# Nanobody mutations at the RodA interface

The target is rod shape-determining protein RodA from Neisseria.

Target sequence: MLIEENTATAATAITAYHQGVIEAGGEMWTQPIVLKSDTITLMADKKPLELHTGDFFQTASDEVLPEVIIVGTGAKQEFIHPKIIAEAASRGVGLECMNTASACRTLVLLQGEGRSVWAWLWP

Starting nanobody, numbered sequentially along the chain: EVQLVESGGGLVQPGRSLTLSCAASGFNLGYNVMGWYRQAPGKQRELVAAILGDMADYADSVKGRFTISRDNAKNSIYLQMNSLRPEDTALYYCAAIKMRFPPVTYWGQGTQVTVSS

Structure prediction before any mutation:
């Protein structure tokens, strides 16, 4: 019998963080990125307060939702609109904002536990 | 244990105002998202307003008419509802979203608002 497991893949593994630079998936990232499923992509040119629910959850999508979304807002914690957090919670998804150093540590822990996690990170 | 107690509902004529209150106990408002939801008969529960710190968001249908606020000293949130319309008729719930893995939403029992001529 296969037991369901959630594992981080090398494609989304965070290996280091220095302010301004995220090392993830074997690459160095100096622009904002999205870690989602097994991919890392560049984020649209937006600030955290410019995010909306549609940036996290696409309409008419077959995506399997994560257990939690981590938002790393750079050197200092910034906020996102509380409506986004509420709408994520109604989908059973936790959404947490923190500075990027804390976000990276949290991601490593969650990925190491095999948890399903997505991340929006500003270096 | 977390408890949320709503009050202030009632029957009012269209165009009038009501203020809903929600007192929280066993829970510090702190940096948790608090909100008001409503459920009309035969419809799904919908978010009306949410507040985190000083930041508030509203459903499009109530923008400009409703205002959410909080009072940390009384550990309470409020919903000021102006220019009420019949379509605002619903059972209104106070909610607290505690960020856990997975998130946990605590609900009050609800307070009825009826807007009728």
């Amino acid at each position: 019998m296969l037991i369901e497991e959630n594992t981080a893949t090398a494609a989304t593994a965070i290996t280091a963080y220095h302010q301004g630079v995220i090392e993830a998936g074997g690459e160095m990232w100096t622009q904002p990125i999205v870690l989602k499923s097994d991919t890392i992509t560049l984020m649209a040119d937006k600030k955290p307060l410019e995010l909306h629910t549609g940036d996290f959850f696409q309409t008419a999508s077959d995506e399997v939702l994560p257990e939690v979304i981590i938002v790393g807002t750079g050197a200092k914690q910034e906020f996102i609109h509380p409506k986004i957090i509420a709408e994520a919670a109604s989908r059973g998804v936790g959404l947490e904002c923190m500075n990027t150093a804390s976000a990276c540590r949290t991601l490593v822990l969650l990925q190491g536990e095999g948890r399903s996690v997505w991340a929006w990170l500003w270096p | 244990e977390v408890q949320l107690v709503e009050s202030g509902g009632g029957l009012v004529q269209p165009g009038r105002s009501l203020t809903l209150s929600c007192a929280a106990s066993g829970f510090n408002l702190g940096y948790n998202v608090m909100g008001w939801y409503r459920q009309a008969p035969g419809k799904q529960r919908e978010l009306v307003a949410a507040i985190l710190g000083d930041m508030a968001d509203y459903a499009d249908s109530v923008k400009g008419r409703f205002t959410i606020s909080r009072d940390n000293a009384k550990n309470s949130i409020y919903l000021q509802m102006n220019s009420l319309r019949p379509e605002d008729t619903a059972l209104y719930y106070c909610a607290a979203i505690k960020m856990r893995f997975p998130p946990v939403t605590y609900w009050g029992q609800g307070t009825q608002v009826t807007v009728s001529s």

All structures and binding changes here are computed predictions, and none has been checked by measurement.

## CDR3 and the CDR2 contact at position 57

Let's talk about Y31T+M99L, made on the starting nanobody, our baseline. Binder Y31 in CDR1 has no steady contact, while M99 in CDR3 rests against target I85 and L95. Predicted binding hardly changes, so the baseline stays. T31 also finds no lasting partner, and L99 lies against target E96 instead. One medium-sized hydrophobic side chain seems able to stand in for another here.

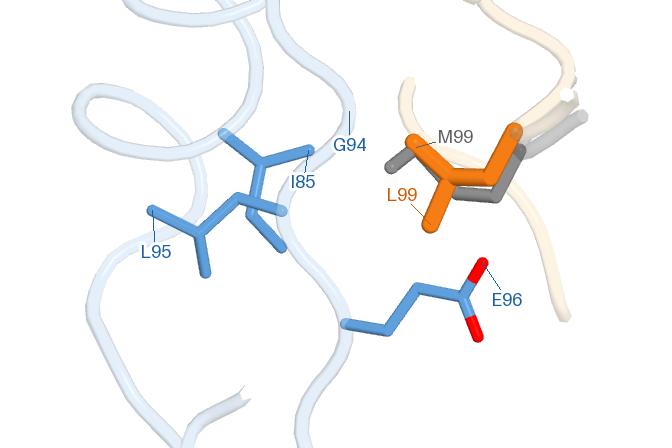
M99L is shown with the old side chain in gray, the new one in orange, and target I85, G94, L95 and E96 in blue. The close-ups each come from a single predicted structure, whose polar contacts are dashed; only those that persist from model to model count as bonds in the text.

In D57N+I97M+F101Y, the CDR2 residue being replaced, D57, sits against target H81, P82 and K83, hydrogen bonding to H81 and the K83 backbone. In CDR3, I97 touches target A86 and A89, and F101 touches target E67, V68 and R115. The predicted effect is unfavorable for binding, and the mutations are dropped.

N57 loses target H81, M97 adds target I85, and Y101 meets target L110 and R115, hydrogen bonding to E113 and R115. Despite some gains elsewhere, binder P103 comes away from target A89, G92 and V93. The losses may outweigh the new bonds.

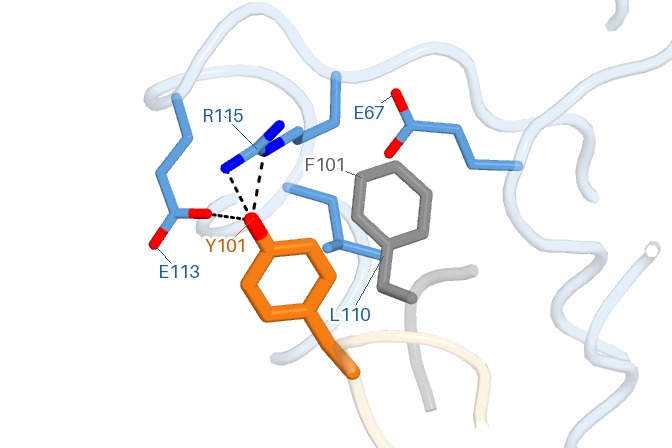
F101Y is shown near target E67, L110, E113 and R115, with the old binder laid onto the new pose.

Y31F+D57N changes binder Y31, which has no steady partner, and D57, which bonds to target H81 and the K83 backbone. The modelled outcome is a less stable complex, so neither is kept. F31 remains uninvolved, while N57 holds target H81 but loses the backbone bond. That makes D57N the likelier cause, although the design does not isolate it.

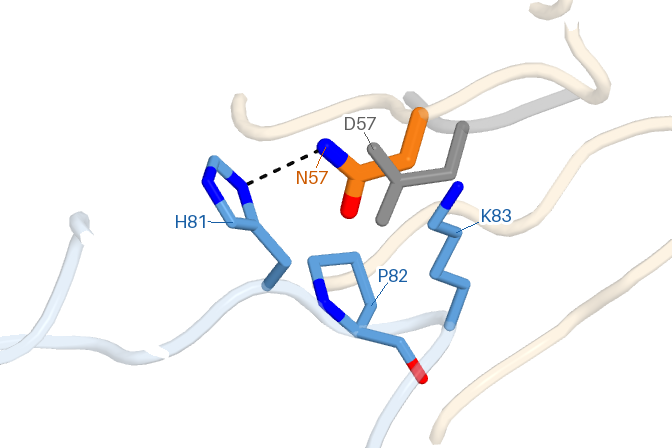
D57N is shown beside target H81, P82 and K83.

Y31V+D57N+I97Q alters the same positions plus binder I97, which covers target A86 and A89. Given these mutations, expected binding is greatly diminished, and the baseline stands. No reliable pose emerges, so contacts cannot explain the drop. A polar glutamine may be a poor partner for the target's alanine methyl groups.

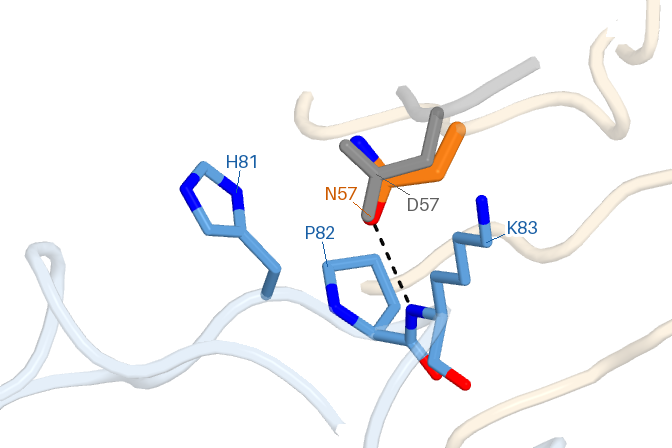
D57N appears with target H81, P82 and K83.

Next comes I51A+D57T+P102L. Binder I51 only grazes target P82, binder P102 grazes target G92, and D57 makes the hydrogen bonds described above. With these mutations, the binder is expected to bind far less tightly, and they are discarded. Its placement is uncertain. Shrinking I51 or removing the proline could alter loop shape, but neither effect can be separated from D57T.

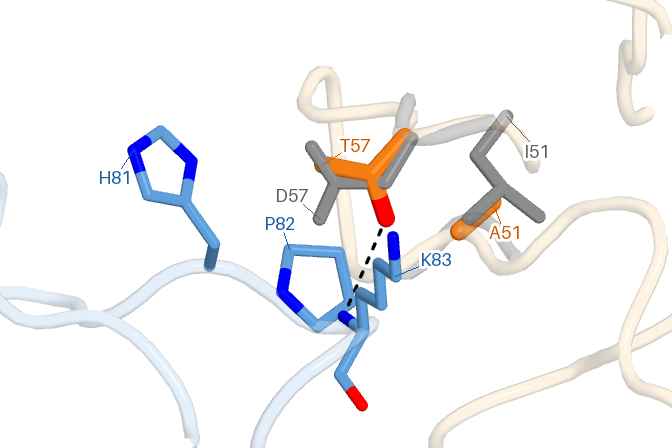
D57T and I51A are shown near target H81, P82 and K83.

## The target's P82 helix and G92–G94 stretch

A50S+P103L replaces binder A50, which touches target P82, and binder P103, which lies across target A89, G92, V93 and G94. Owing to this pair, the complex is predicted to weaken, so the baseline is retained.

S50 adds a hydrogen bond to the target K83 backbone, and there are gains elsewhere, but binder D57 loses its bond to target H81. L103 moves onto target V68, G94 and E96. Leucine may be too long for the spot proline occupies, though A50S could share the blame.

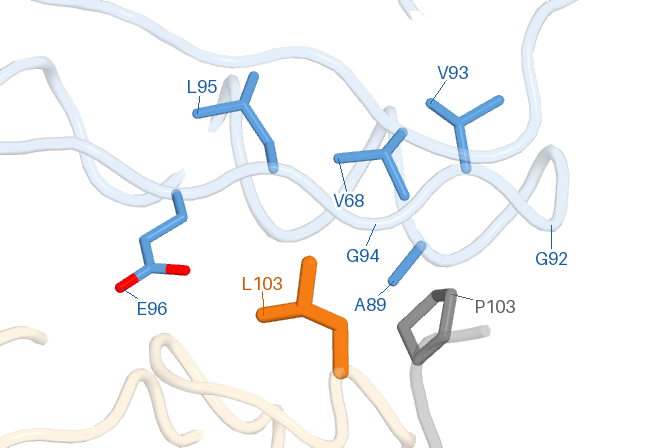
P103L is shown with target V68, A89 and G92 through E96.

D57P+F101N+T105G changes binder D57 at target H81–K83, binder F101 at target E67, V68 and R115, and binder T105, which brushes target A89. The combination is predicted to hurt binding badly and is not kept. With no dependable pose, the cause is open. Proline restricts the backbone and lacks a polar side chain, and asparagine gives up the aromatic surface, so either could contribute.

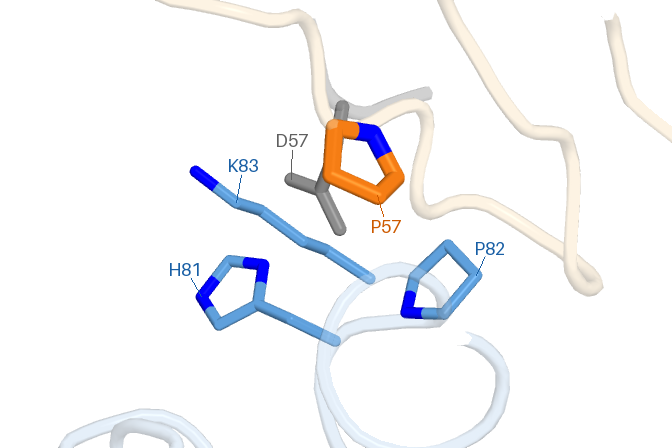
D57P is shown near target H81, P82 and K83, with the variant laid onto the earlier design's pose.

V33W+M55Q changes two hydrophobic contacts: binder V33 against target P82 and I85, and binder M55 against target L49, F79 and P82. The computed effect is strongly unfavorable for binding, and both are dropped. The binder cannot be placed with confidence. Tryptophan might crowd the helix, and glutamine might suit that nonpolar patch poorly.

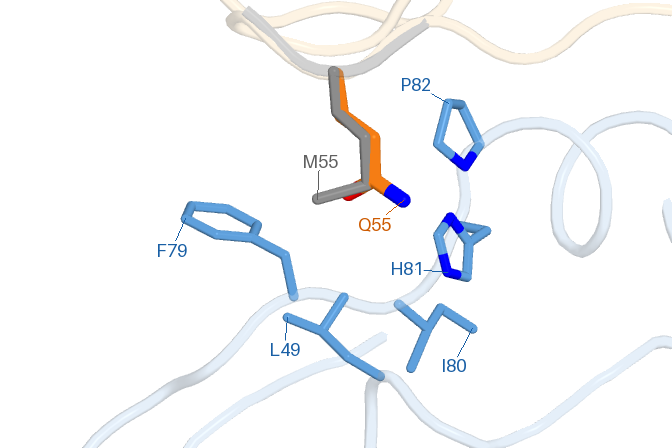
M55Q is shown with target L49 and F79 through P82, with the variant superimposed on the earlier design's pose.

D57T+I97L+F101L swaps the aspartate bonded to target H81 and K83, the isoleucine on target A86 and A89, and the ring beside target V68 and R115. The predicted outcome is a heavily destabilized complex, leaving the baseline in place. There is no trustworthy pose to interpret. Both leucines preserve hydrophobicity, so their shape, the threonine, or both may be responsible.

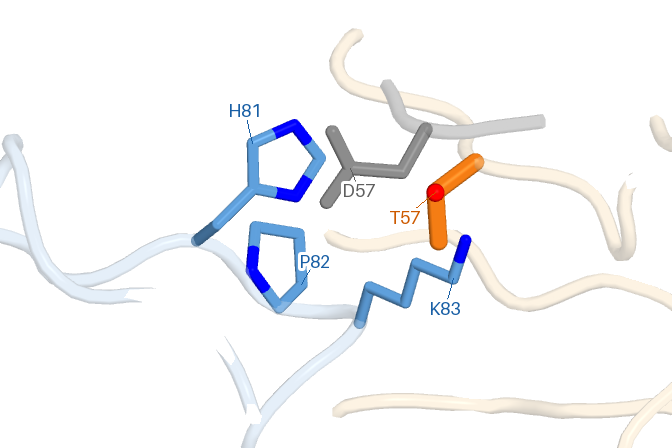
D57T is shown alongside target H81, P82 and K83.

F101Y+P103V stays within CDR3, where F101 contacts target E67, V68 and R115, and P103 covers target A89 and G92–G94. Given this pair, expected binding is improved, and the design becomes the baseline.

Y101 rests on target V68, E96 and L110 and hydrogen bonds to E96, while V103 keeps proline's contacts. A hydroxyl suits a carboxylate, and compact valine appears to fit the existing site. F101Y also featured in a design that fared worse, so its value may depend on the accompanying mutations.

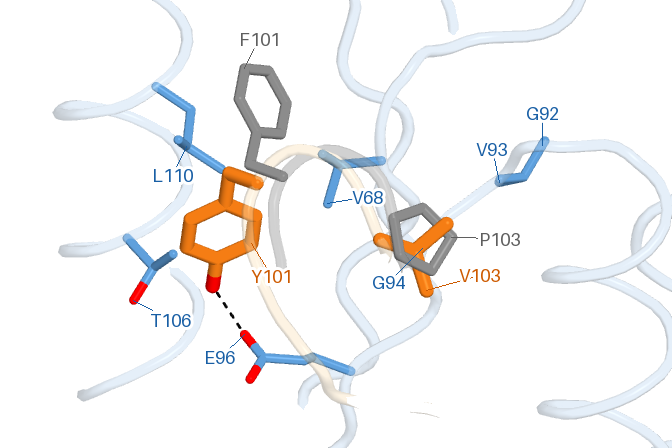
F101Y and P103V are shown with target V68, G92–G94, E96, T106 and L110.

## The loops facing target K83 and E96

Now take D57S+M99L+P102G. In this baseline, binder D57 still bonds to target H81 and K83, binder M99 touches target I85 and G94–E96, and binder P102 has no steady contact. With these mutations, the binder is expected to bind more tightly, and all three join the baseline.

S57 keeps the target K83 backbone bond but leaves H81 and P82. L99 covers target I85, G94 and E96, and G102 makes only glancing contacts. Framework Y37 gains a bond to the target A86 backbone, although binder K63 comes near the like-charged target K83. Binder Y101 leaves target V68 and now bonds to E96 through its own backbone instead of its side chain. A smaller serine and a flexible glycine may let the binder settle differently, but no single mutation can be credited.

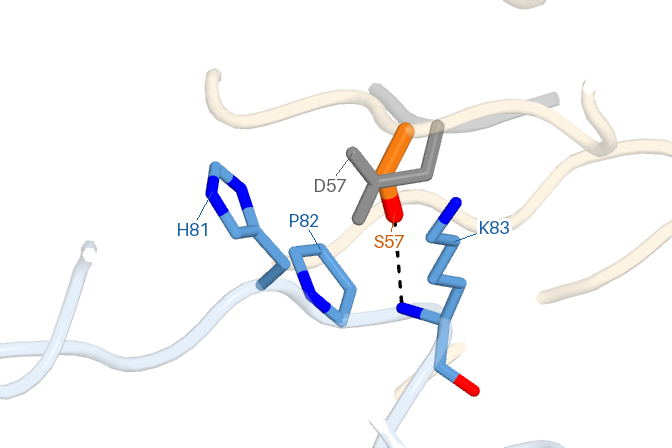
D57S is shown next to target H81, P82 and K83.

G30S+L52Q+R100L involves binder G30, with no steady contact, binder L52 on target P82, and binder R100, which skims target E96. After these mutations, the modelled complex holds about as before, and the baseline stays. S30 remains unengaged, Q52 still touches target P82, and the L100 backbone bonds to target E96. These side chains seem to have some latitude.

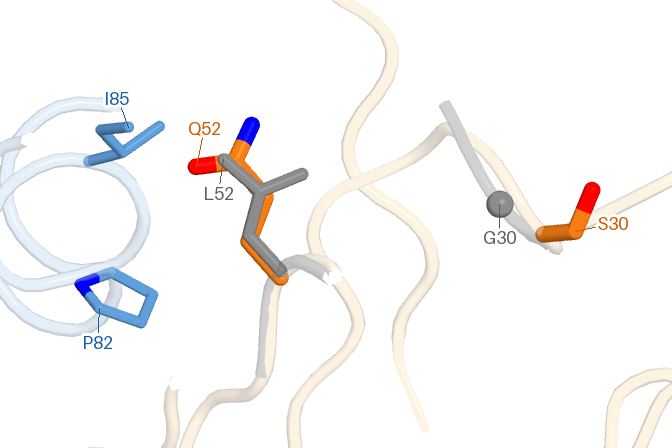
L52Q and G30S are shown with target P82 and I85.

Consider V33A+L99S+R100Y. Binder V33 and L99 both press on target I85, with L99 also reaching target G94 and E96, which binder R100 only brushes. The set is predicted to hurt binding and is left behind. A33 and S99 retain only faint contacts, while the Y100 backbone bonds to target E96. Reduced hydrophobic cover over target I85 is the likely cost.

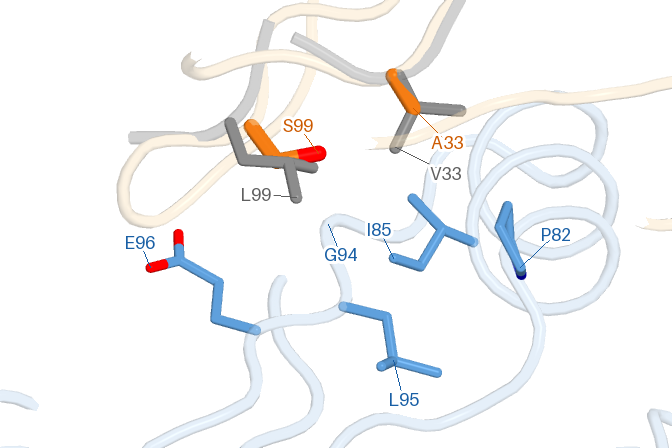
L99S and V33A are shown near target P82, I85 and G94–E96.

A50D+S57G+Y58S changes CDR2 around target K83. Binder A50 touches it and target P82, binder S57 bonds to its backbone, and binder Y58 offers it a backbone hydrogen bond. The predicted effect is very unfavorable for binding, so nothing is carried forward. No convincing pose is found. Burying an aspartate could be costly even near a lysine, and glycine cannot replace serine's hydroxyl.

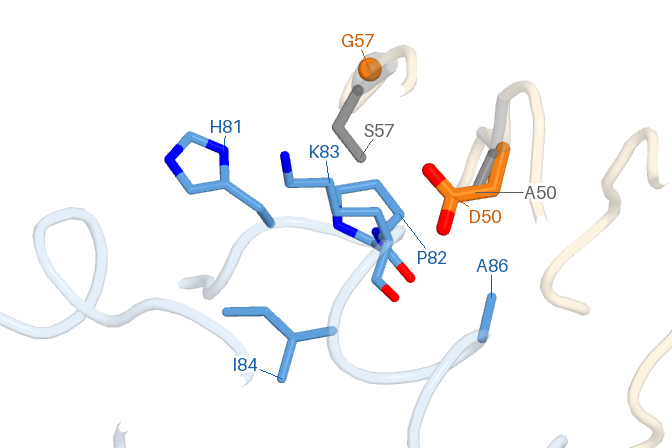
A50D and S57G are shown with target H81–I84 and A86, with the variant laid onto the earlier design's pose.

R100L+V104T replaces binder R100, in light contact with target E96, and binder V104, which has no consistent partner. The computed outcome is an essentially unchanged complex, and the baseline is kept. L100 merely grazes target E96, and T104 finds no steady contact. Both side chains probably contribute little to the interface.

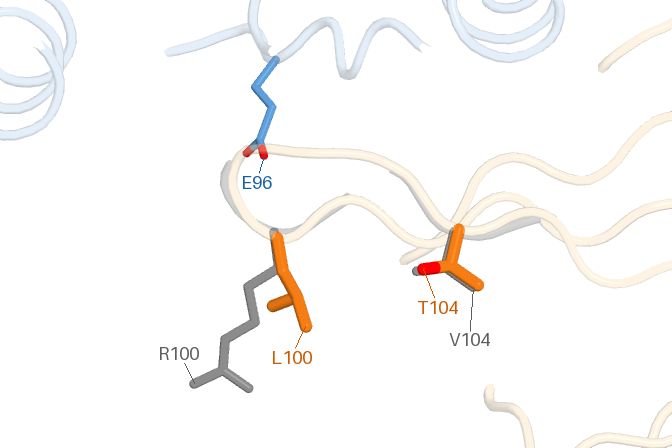
R100L and V104T are shown with target E96.

S57F+L99R replaces the serine bonded to the target K83 backbone and the leucine on target I85, G94 and E96. Given this pair, expected binding is sharply diminished, and it is dropped.

F57 touches target H81 and K83 without the hydrogen bond. R99 keeps target I85 and bonds to the target L95 backbone. Framework Y37 loses its bond to target A86, and framework L47 leaves target K83 and A86. The larger side chains may hold the framework away from the helix.

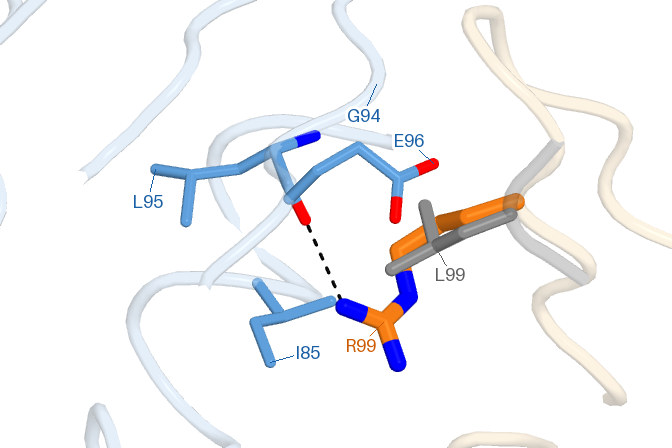
L99R is shown beside target I85, G94, L95 and E96.

S57T+L99Y changes the same serine at target K83 and leucine at target I85, G94 and E96. With these mutations, the binder is expected to bind much less tightly, so the baseline stands.

T57 keeps the backbone bond and touches target H81 and P82, Y99 loses target G94, and binder R100 gains a salt bridge to target E96. Meanwhile, binder Y37 and Y58 lose their hydrogen bonds, and binder L47 leaves target E87. Added bulk again seems to disturb the fit along the helix, and the salt bridge does not compensate.

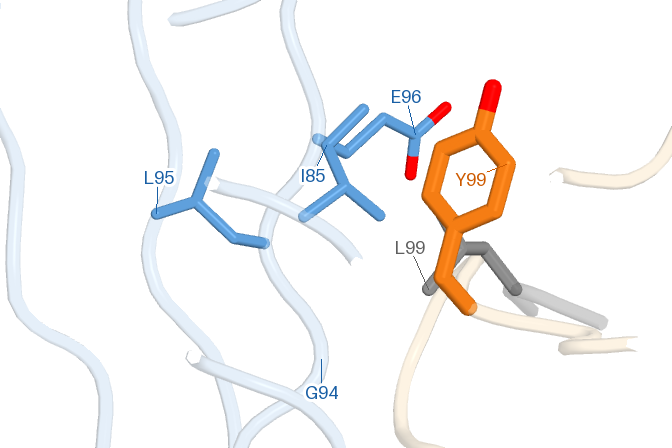
L99Y is shown with target I85, G94, L95 and E96.

S57D+L99M+V103P restores starting residues where binder S57 meets target K83, binder L99 meets target I85, G94 and E96, and binder V103 meets target A89 and G92–G94. Owing to these reversions, the complex is predicted to weaken greatly, and they are not kept.

D57 regains its bond to target H81 and P103 matches valine's contacts, but M99 touches only target I85. Binder M55 trades target F79 for H81, while binder Y37 loses its bond to target A86 and binder L47 loses target E87. The framework contacts may therefore matter more than the histidine bond.

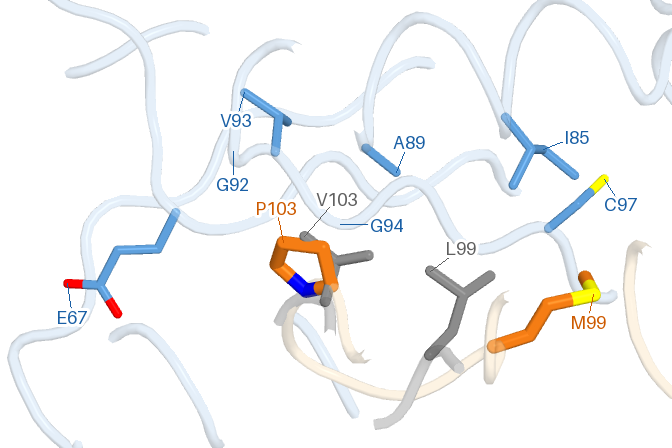
V103P and L99M are shown with target E67, I85, A89, G92–G94 and C97.

## The whole interface

The best design is the starting nanobody with D57S+M99L+F101Y+P102G+P103V. It is predicted to bind far better than the start, with a confidently modelled interface.

Final sequence: EVQLVESGGGLVQPGRSLTLSCAASGFNLGYNVMGWYRQAPGKQRELVAAILGDMASYADSVKGRFTISRDNAKNSIYLQMNSLRPEDTALYYCAAIKLRYGVVTYWGQGTQVTVSS

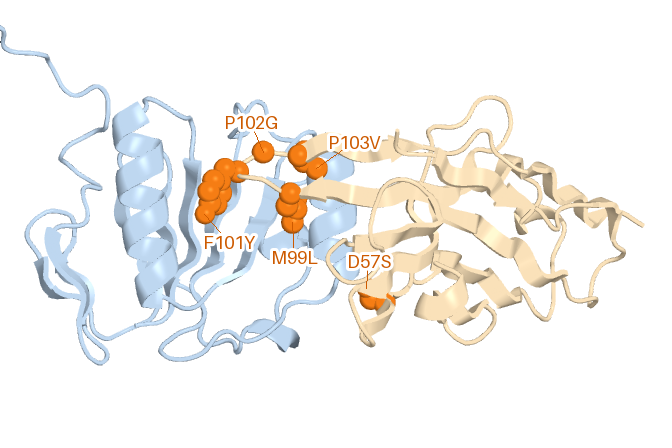
The final complex is shown with the target in pale blue, the binder in pale orange, and side chains that differ from the start as orange spheres.

The predictions favor close, mostly hydrophobic cover of the target's P82–A89 helix by binder V33, L47, A50, I97 and L99, with M55 reaching target L49 and F79. They favor a small serine at binder position 57, bonded to the target K83 backbone, alongside hydrogen bonds from binder Y37 and the Y58 backbone. In CDR3, the favored combination is a medium hydrophobic residue at 99, tyrosine at 101 against target E96, T106 and L110, glycine at 102, and compact valine at 103 over target A89 and G92–G94.

Binder positions 30, 31, 52, 100 and 104 appear to tolerate some change. The predictions argue against extra bulk at 57 and 99, trimming the side chains over target I85, placing polar groups on the nonpolar patches, and gaining a bond at the expense of contact along the helix. Every design changes several residues, so these preferences are firmer for the combinations than for any single mutation.